Engineer: This site on a Bacteroidales phosphohydrolase mixes exposed hydrophobic side chains with acidic ones, so a binder has to cover a greasy surface while accommodating the charges beside it.

The target sequence is: MNAGQTLEEKIVGVLHDVLEDTKLTVADLFFEGFSEVIVDAVHSLTKIENEDYNHYLNRVMQNDLATRVKLNDLTDNMDLRRLEVLSDDDVERMQKYLDAYNKLTDK

The starting minibinder, 71 residues long, is: SEEEEEESATLEEILIRLMERLVKMFLEALAESPEDDPDGKERREKFAKIFKRFAKRILDVMEELREEREQ

Co-folded model of the target and the binder:
């Protein structure tokens, strides 16, 4: 785990796709005792059905914790050292990640 | 600090409850996906992958919390 991450960033990272991949809901997360700060960030990171990707990123950018977690996720996904070869599909995926990273960092 | 240690212990309890809930959800998915159903086998494999991924993330964070408390 990156030594620079806060505890809240670590928890949101654990949960970042839980609403998409399981039957758990925002209400379930509150019931388990997660704070509003954590649940709001997880909710912001959850794509809405048929949502435009740029619109999704704009929603993430409105939440500071969600933005930091998304940047950590993008950085990890762009780590090319995990690939033995870079396919055409990999190039397209890396370009998408890089575009998102630049948008979130305003660079 | 003493507040950070109490918050860390509380978060460990929350993560344990989440793990227990994920185990229950996985067991329910297995009960709904009998072995003699070809689609059931595929559903079981999908749920197992999801469960393993979340379980690993949770356990990794819990280990980091314990290591930080020892320092």
């Amino acid at each position: 785990m990156n030594a620079g991450q806060t505890l809240e960033e670590k928890i949101v990272g654990v949960l970042h796709d839980v609403l998409e991949d399981t039957k758990l809901t925002v209400a379930d997360l509150f019931f388990e005792g997660f704070s509003e700060v954590i649940v709001d960030a997880v909710h912001s990171l959850t794509k809405i059905e048929n949502e435009d990707y740029n619109h999704y990123l704009n929603r993430v950018m409105q939440n500071d914790l969600a933005t930091r977690v998304k940047l950590n996720d993008l950085t990890d996904n762009m780590d090319l050292r995990r690939l033995e070869v870079l396919s055409d599909d990999d190039v397209e995926r890396m370009q998408k990640y890089l575009d998102a990273y630049n948008k979130l960092t305003d660079k | 600090s003493e507040e950070e240690e109490e918050e860390s212990a509380t978060l460990e309890e929350i993560l344990i409850r989440l793990m227990e809930r994920l185990v229950k959800m996985f067991l329910e998915a297995l009960a709904e996906s009998p072995e003699d159903d070809p689609d059931g086998k595929e559903r079981r494999e999908k749920f197992a992958k999801i469960f393993k991924r979340f379980a690993k993330r949770i356990l990794d964070v819990m280990e980091e919390l314990r290591e930080e408390r020892e320092q």

Analyst: Two binder helices lie across that surface. Every structure and outcome here is a computed prediction, with no experimental check behind it.

Engineer: With the starting design as the baseline, what does R21L do on helix 1?

Analyst: It is predicted to bind far more weakly. R21 rests against target L24 and D28 and forms salt bridges with target D28 and E32. Leucine cannot pair with those acids, which may be why the mutant has no reliable placement.

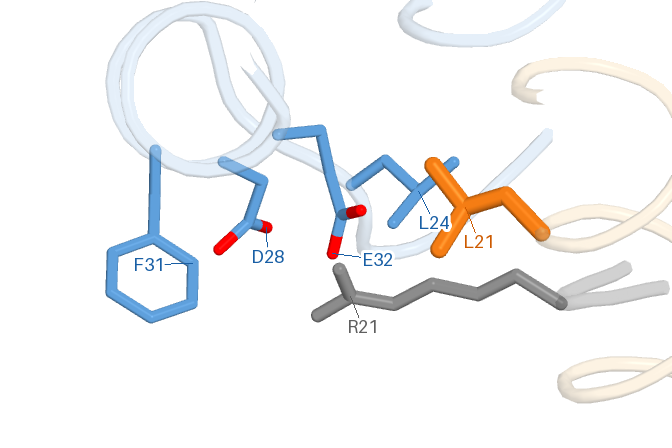
R21L is shown near target L24, D28 and E32, with the old side chain gray, the new one orange and target residues blue. The close-ups each come from a single predicted structure, whose polar contacts are dashed; some don't hold up in repeat predictions, and the text doesn't count them.

Engineer: And R53H, on helix 2?

Analyst: That comes out behind in the prediction. R53 pairs with target D17 and D21, while histidine finds no lasting partner. Elsewhere, binder L11 and L15 lose touch with target L7 and I11, and binder R57 loses its hydrogen bond to the backbone of target V14.

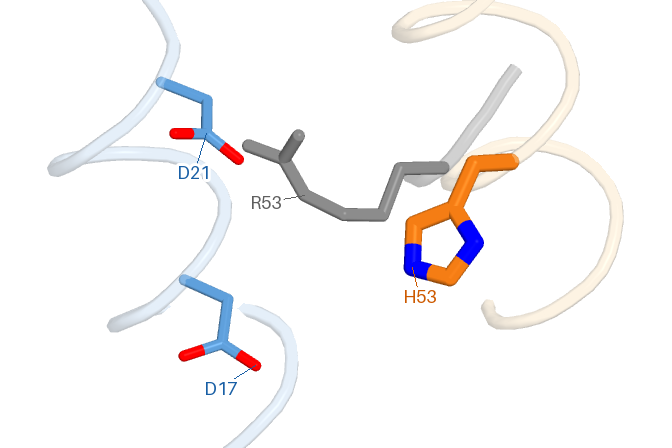
R53H appears beside target D17 and D21.

Engineer: What about changing both helices with L18N/F54H?

Analyst: The predicted loss is large, and the binding position becomes uncertain. L18 lay against target F34, and F54 against target D17, V18 and T22. More polar side chains probably cover those surfaces poorly, though the two effects cannot be separated.

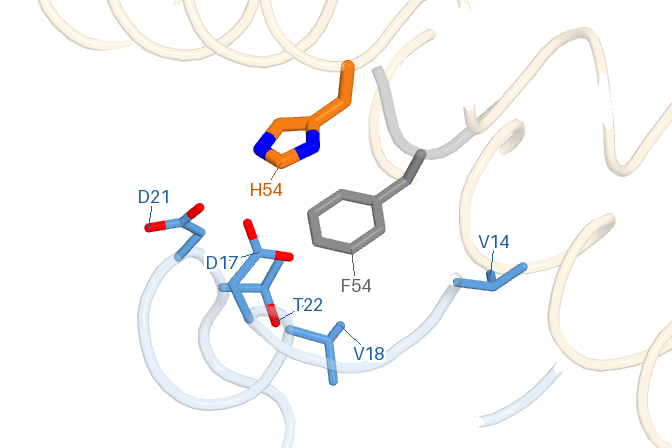
F54H is overlaid on the baseline pose near target D17, V18 and T22.

Engineer: How does F54V fare?

Analyst: It is predicted to impair binding. Valine only grazes target V18 and D21, apparently too short to replace the ring here. Binder I58 picks up target V14, among other additions, but binder L11 and L15 lose target L7 and I11.

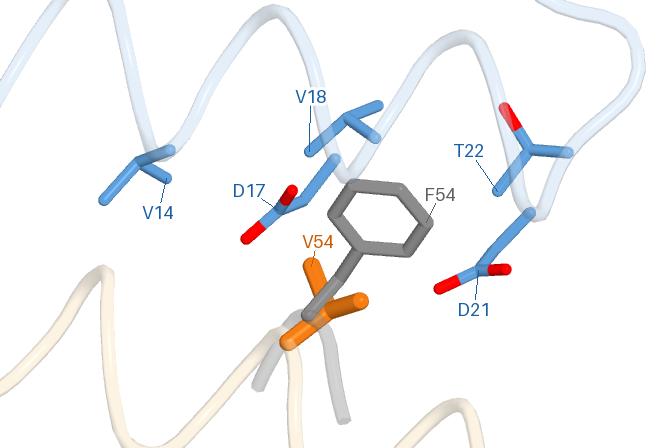
F54V is drawn with target D17, V18, D21 and T22.

Engineer: On helix 1, what happens with R17K?

Analyst: This mutant is predicted to bind worse, with no dependable pose. R17 engages target E32 through both a salt bridge and a hydrogen bond to its backbone. Lysine keeps the charge but may not reproduce the reach and bonding geometry of arginine's branched tip.

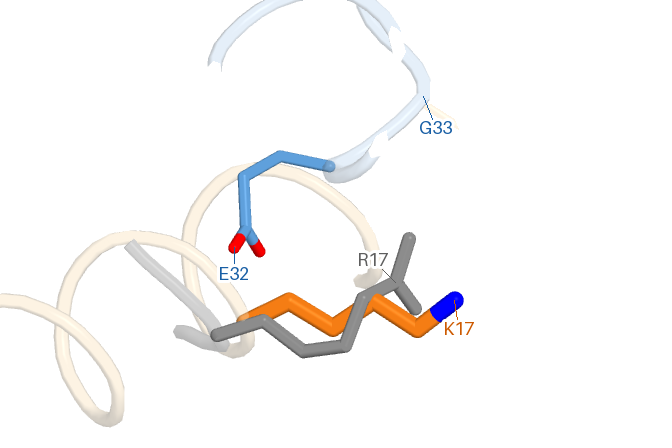
R17K appears with target E32 and G33.

Engineer: And R21N?

Analyst: It comes out behind in the prediction, and its placement is unresolved. Asparagine is polar but short and neutral. Taken with the leucine result, this suggests that target D28 and E32 favor a long, positive partner.

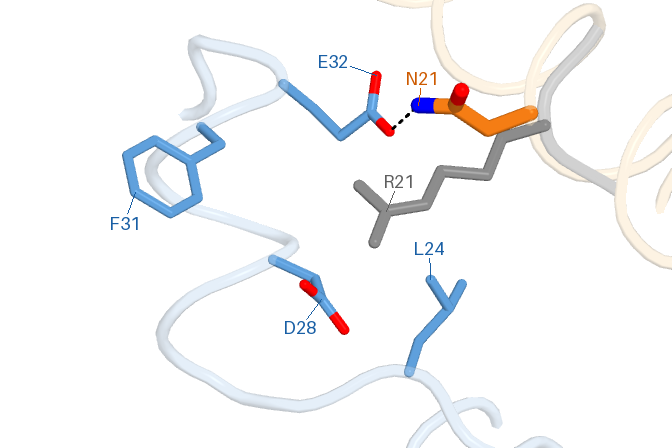
R21N is shown beside target L24, D28 and E32.

Engineer: What does F54L do?

Analyst: On this baseline it is predicted to bind much worse. Leucine may not replace the ring's coverage of target D17, V18 and T22, but without a trustworthy pose, contacts cannot explain why it costs more than valine.

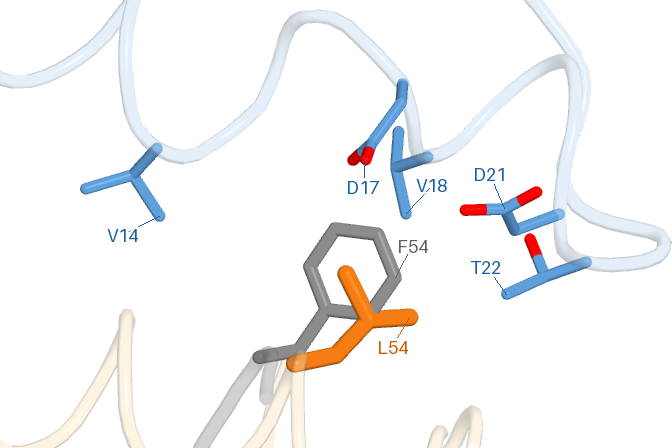
F54L is drawn near target D17, V18 and T22.

Engineer: What about L15V on the binder's first helix?

Analyst: That is a large predicted loss, leaving no settled pose. The leucine touches target I11 and F34, and the shorter valine plausibly cannot span that hydrophobic patch.

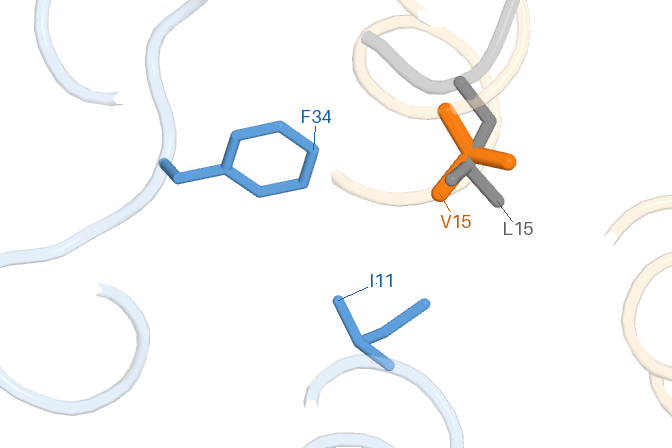
Binder L15V appears beside target I11 and F34.

Engineer: Farther along that helix, how does M25Y do?

Analyst: It is predicted to impair binding severely. Flexible methionine lies along target K23 and L24. A bulky, rigid ring may not fit there, although the mutant's position is too uncertain to show a clash.

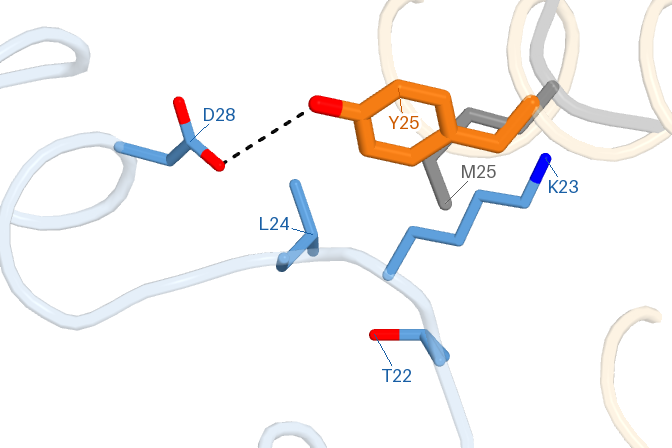
M25Y is shown with target T22, K23 and L24.

Engineer: And R17I?

Analyst: It comes out far behind in the prediction, without a convincing placement. Isoleucine's side chain offers target E32 neither charge nor a hydrogen bond, which would fit a heavier loss than with lysine.

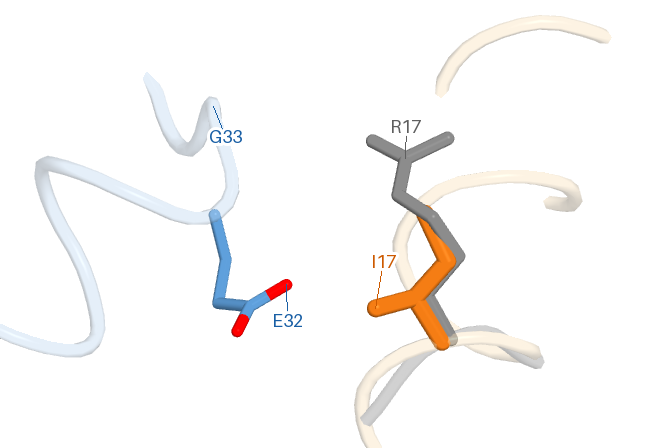
R17I is drawn beside target E32 and G33.

Engineer: What happens with L18P?

Analyst: The mutant is predicted to bind more weakly, and its pose is unclear. Proline probably gives up leucine's contact with target F34 and disturbs helix 1, since it lacks the backbone hydrogen that helices bond through.

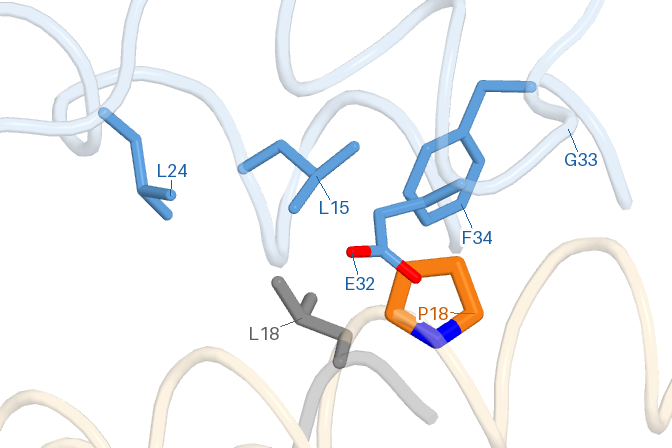
L18P is overlaid on the baseline pose near target L15 and F34.

Engineer: How about R53D?

Analyst: Predicted binding is essentially unchanged, so the baseline stays. The salt bridges to target D17 and D21 disappear, and aspartate holds no stable contact. Those bridges therefore look dispensable, and histidine's loss may instead reflect the contacts that vanished elsewhere.

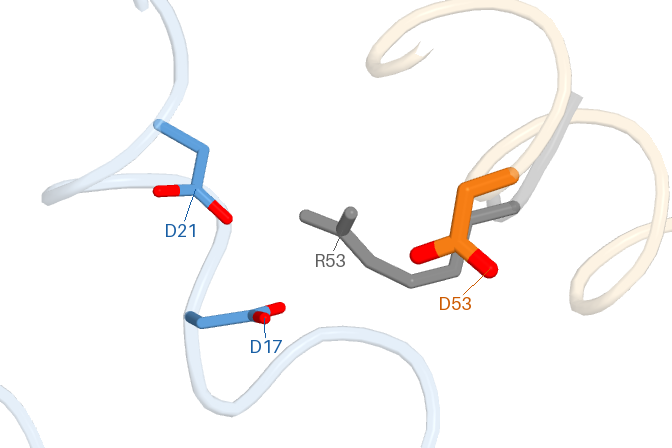
R53D appears with target D17 and D21.

Engineer: What does M25D/V61I do?

Analyst: It is predicted to improve binding and becomes the baseline. On helix 2, V61 touched target V14, and the larger isoleucine also reaches target I11. Binder D25 only brushes target L24, giving up methionine's packing. Added hydrophobic coverage is a plausible cause, but neither substitution appears alone.

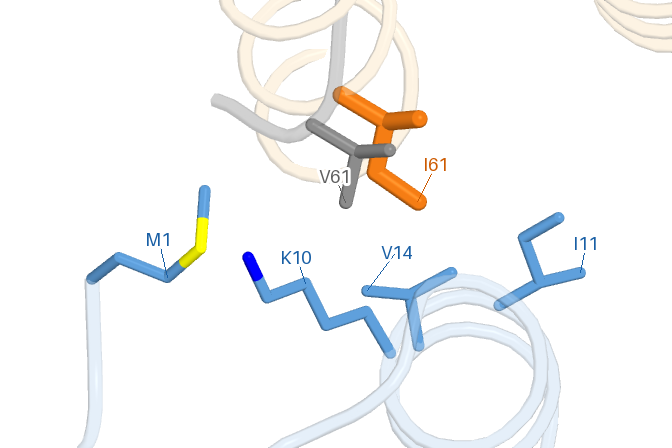
V61I is shown among target K10, I11 and V14.

Engineer: From there, what about L18M/R57K?

Analyst: It is predicted to bind far worse. M18 keeps target F34 and adds target L15. K57 still touches target V14 and pairs with target D17, but loses arginine's hydrogen bond to the V14 backbone. Binder L11 and R17 also lose packing against target L7 and E32. Either substitution could be responsible.

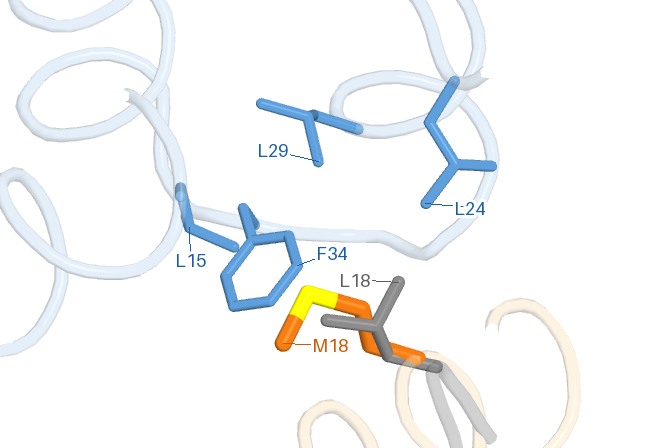
L18M is drawn with target L15, L24, L29 and F34.

Engineer: And F54L on the baseline carrying M25D/V61I?

Analyst: Here it comes out ahead in the prediction and is kept. Leucine retains target D17 and V18 while giving up the ring's contacts with target D21 and T22. Binder L11 shifts from target L7 to F34, and binder E64 now touches target L7. The same substitution was a large predicted loss earlier, so M25D/V61I apparently changes what fits, though the contacts do not show how.

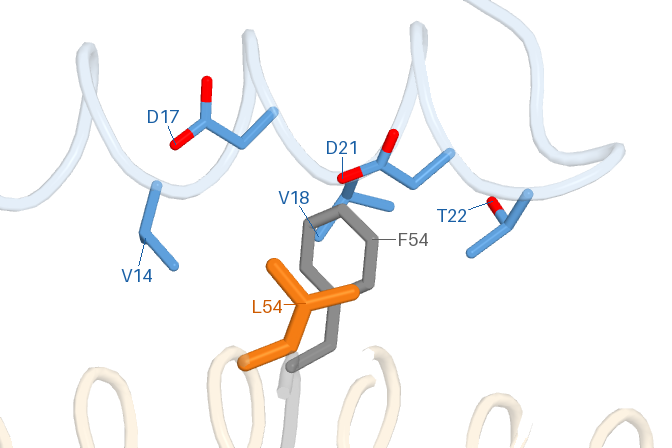
F54L appears beside target D17, V18, D21 and T22.

Engineer: What does L22V do on helix 1?

Analyst: It is predicted to bind more tightly and joins the baseline. Both side chains touch target V18, so the new contacts lie elsewhere. Binder L18 reaches target L15, while binder D25 meets target T22 and hydrogen bonds to the backbone of target K23. A smaller side chain may let the helix settle closer.

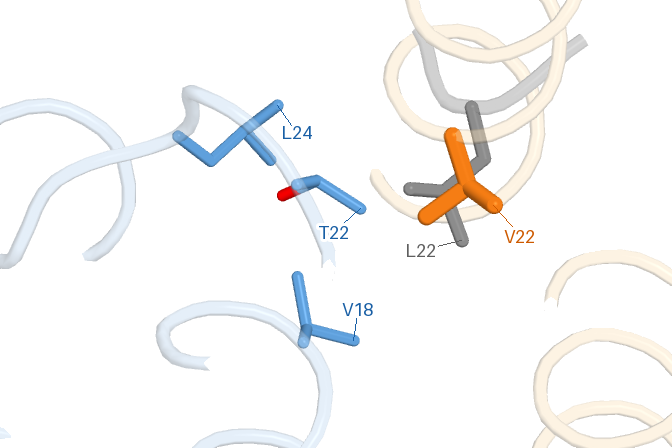
L22V is shown near target V18, T22 and L24.

Engineer: How does L15Y/E64K fare?

Analyst: It brings a large predicted loss. Tyrosine keeps target F34 and adds target I11, but binder L11 loses that same I11, and binder L18 loses target L15. On helix 2, K64 still touches target L7 but forfeits the salt bridge to target K10. Crowding and charge repulsion could both contribute.

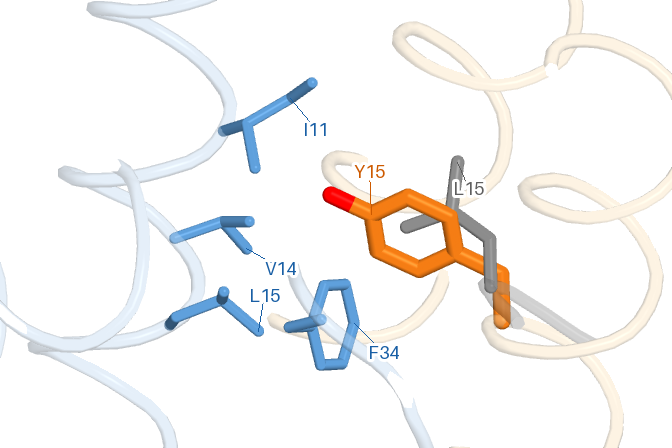
Binder L15Y is drawn with target I11, V14, L15 and F34.

Engineer: Which design is best overall?

Analyst: The one carrying L22V/M25D/F54L/V61I, which is predicted to bind far better than the start and has a confidently modelled interface.

Its sequence is: SEEEEEESATLEEILIRLMERVVKDFLEALAESPEDDPDGKERREKFAKIFKRLAKRILDIMEELREEREQ

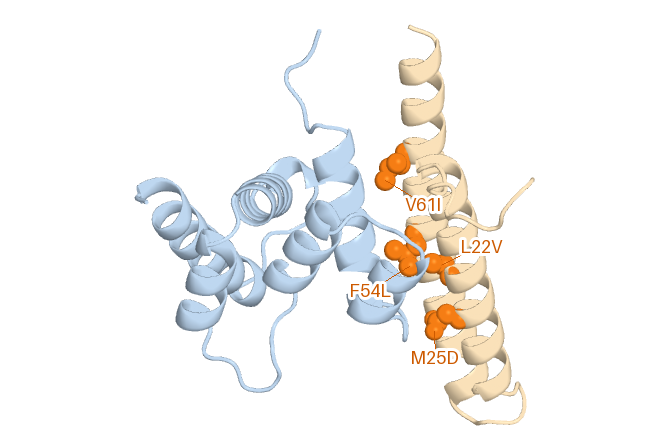
The whole complex shows the target in pale blue and the binder in pale orange, with side chains that differ from the start as orange spheres.

Engineer: So what does this target want from a binder?

Analyst: The predictions favor hydrophobic side chains of well-matched size, flanked by particular charges. Binder I14, L15 and L18 cover target F34, binder V22 and L54 meet target V18, and binder I61 spans target I11 and V14. Leucine beats phenylalanine at 54 only once M25D/V61I is present, so size has to be judged in context.

Arginine is favored at binder 17 and 21, facing the acidic patch of target D28 and E32, whereas the salt bridges from binder 53 appear optional. The predictions argue against valine at binder 15 or 54, proline at 18, tyrosine at 25 and histidine at 53. They also support keeping binder R57 beside target V14 and D17, and binder E64 opposite target K10, though that evidence comes only from paired substitutions.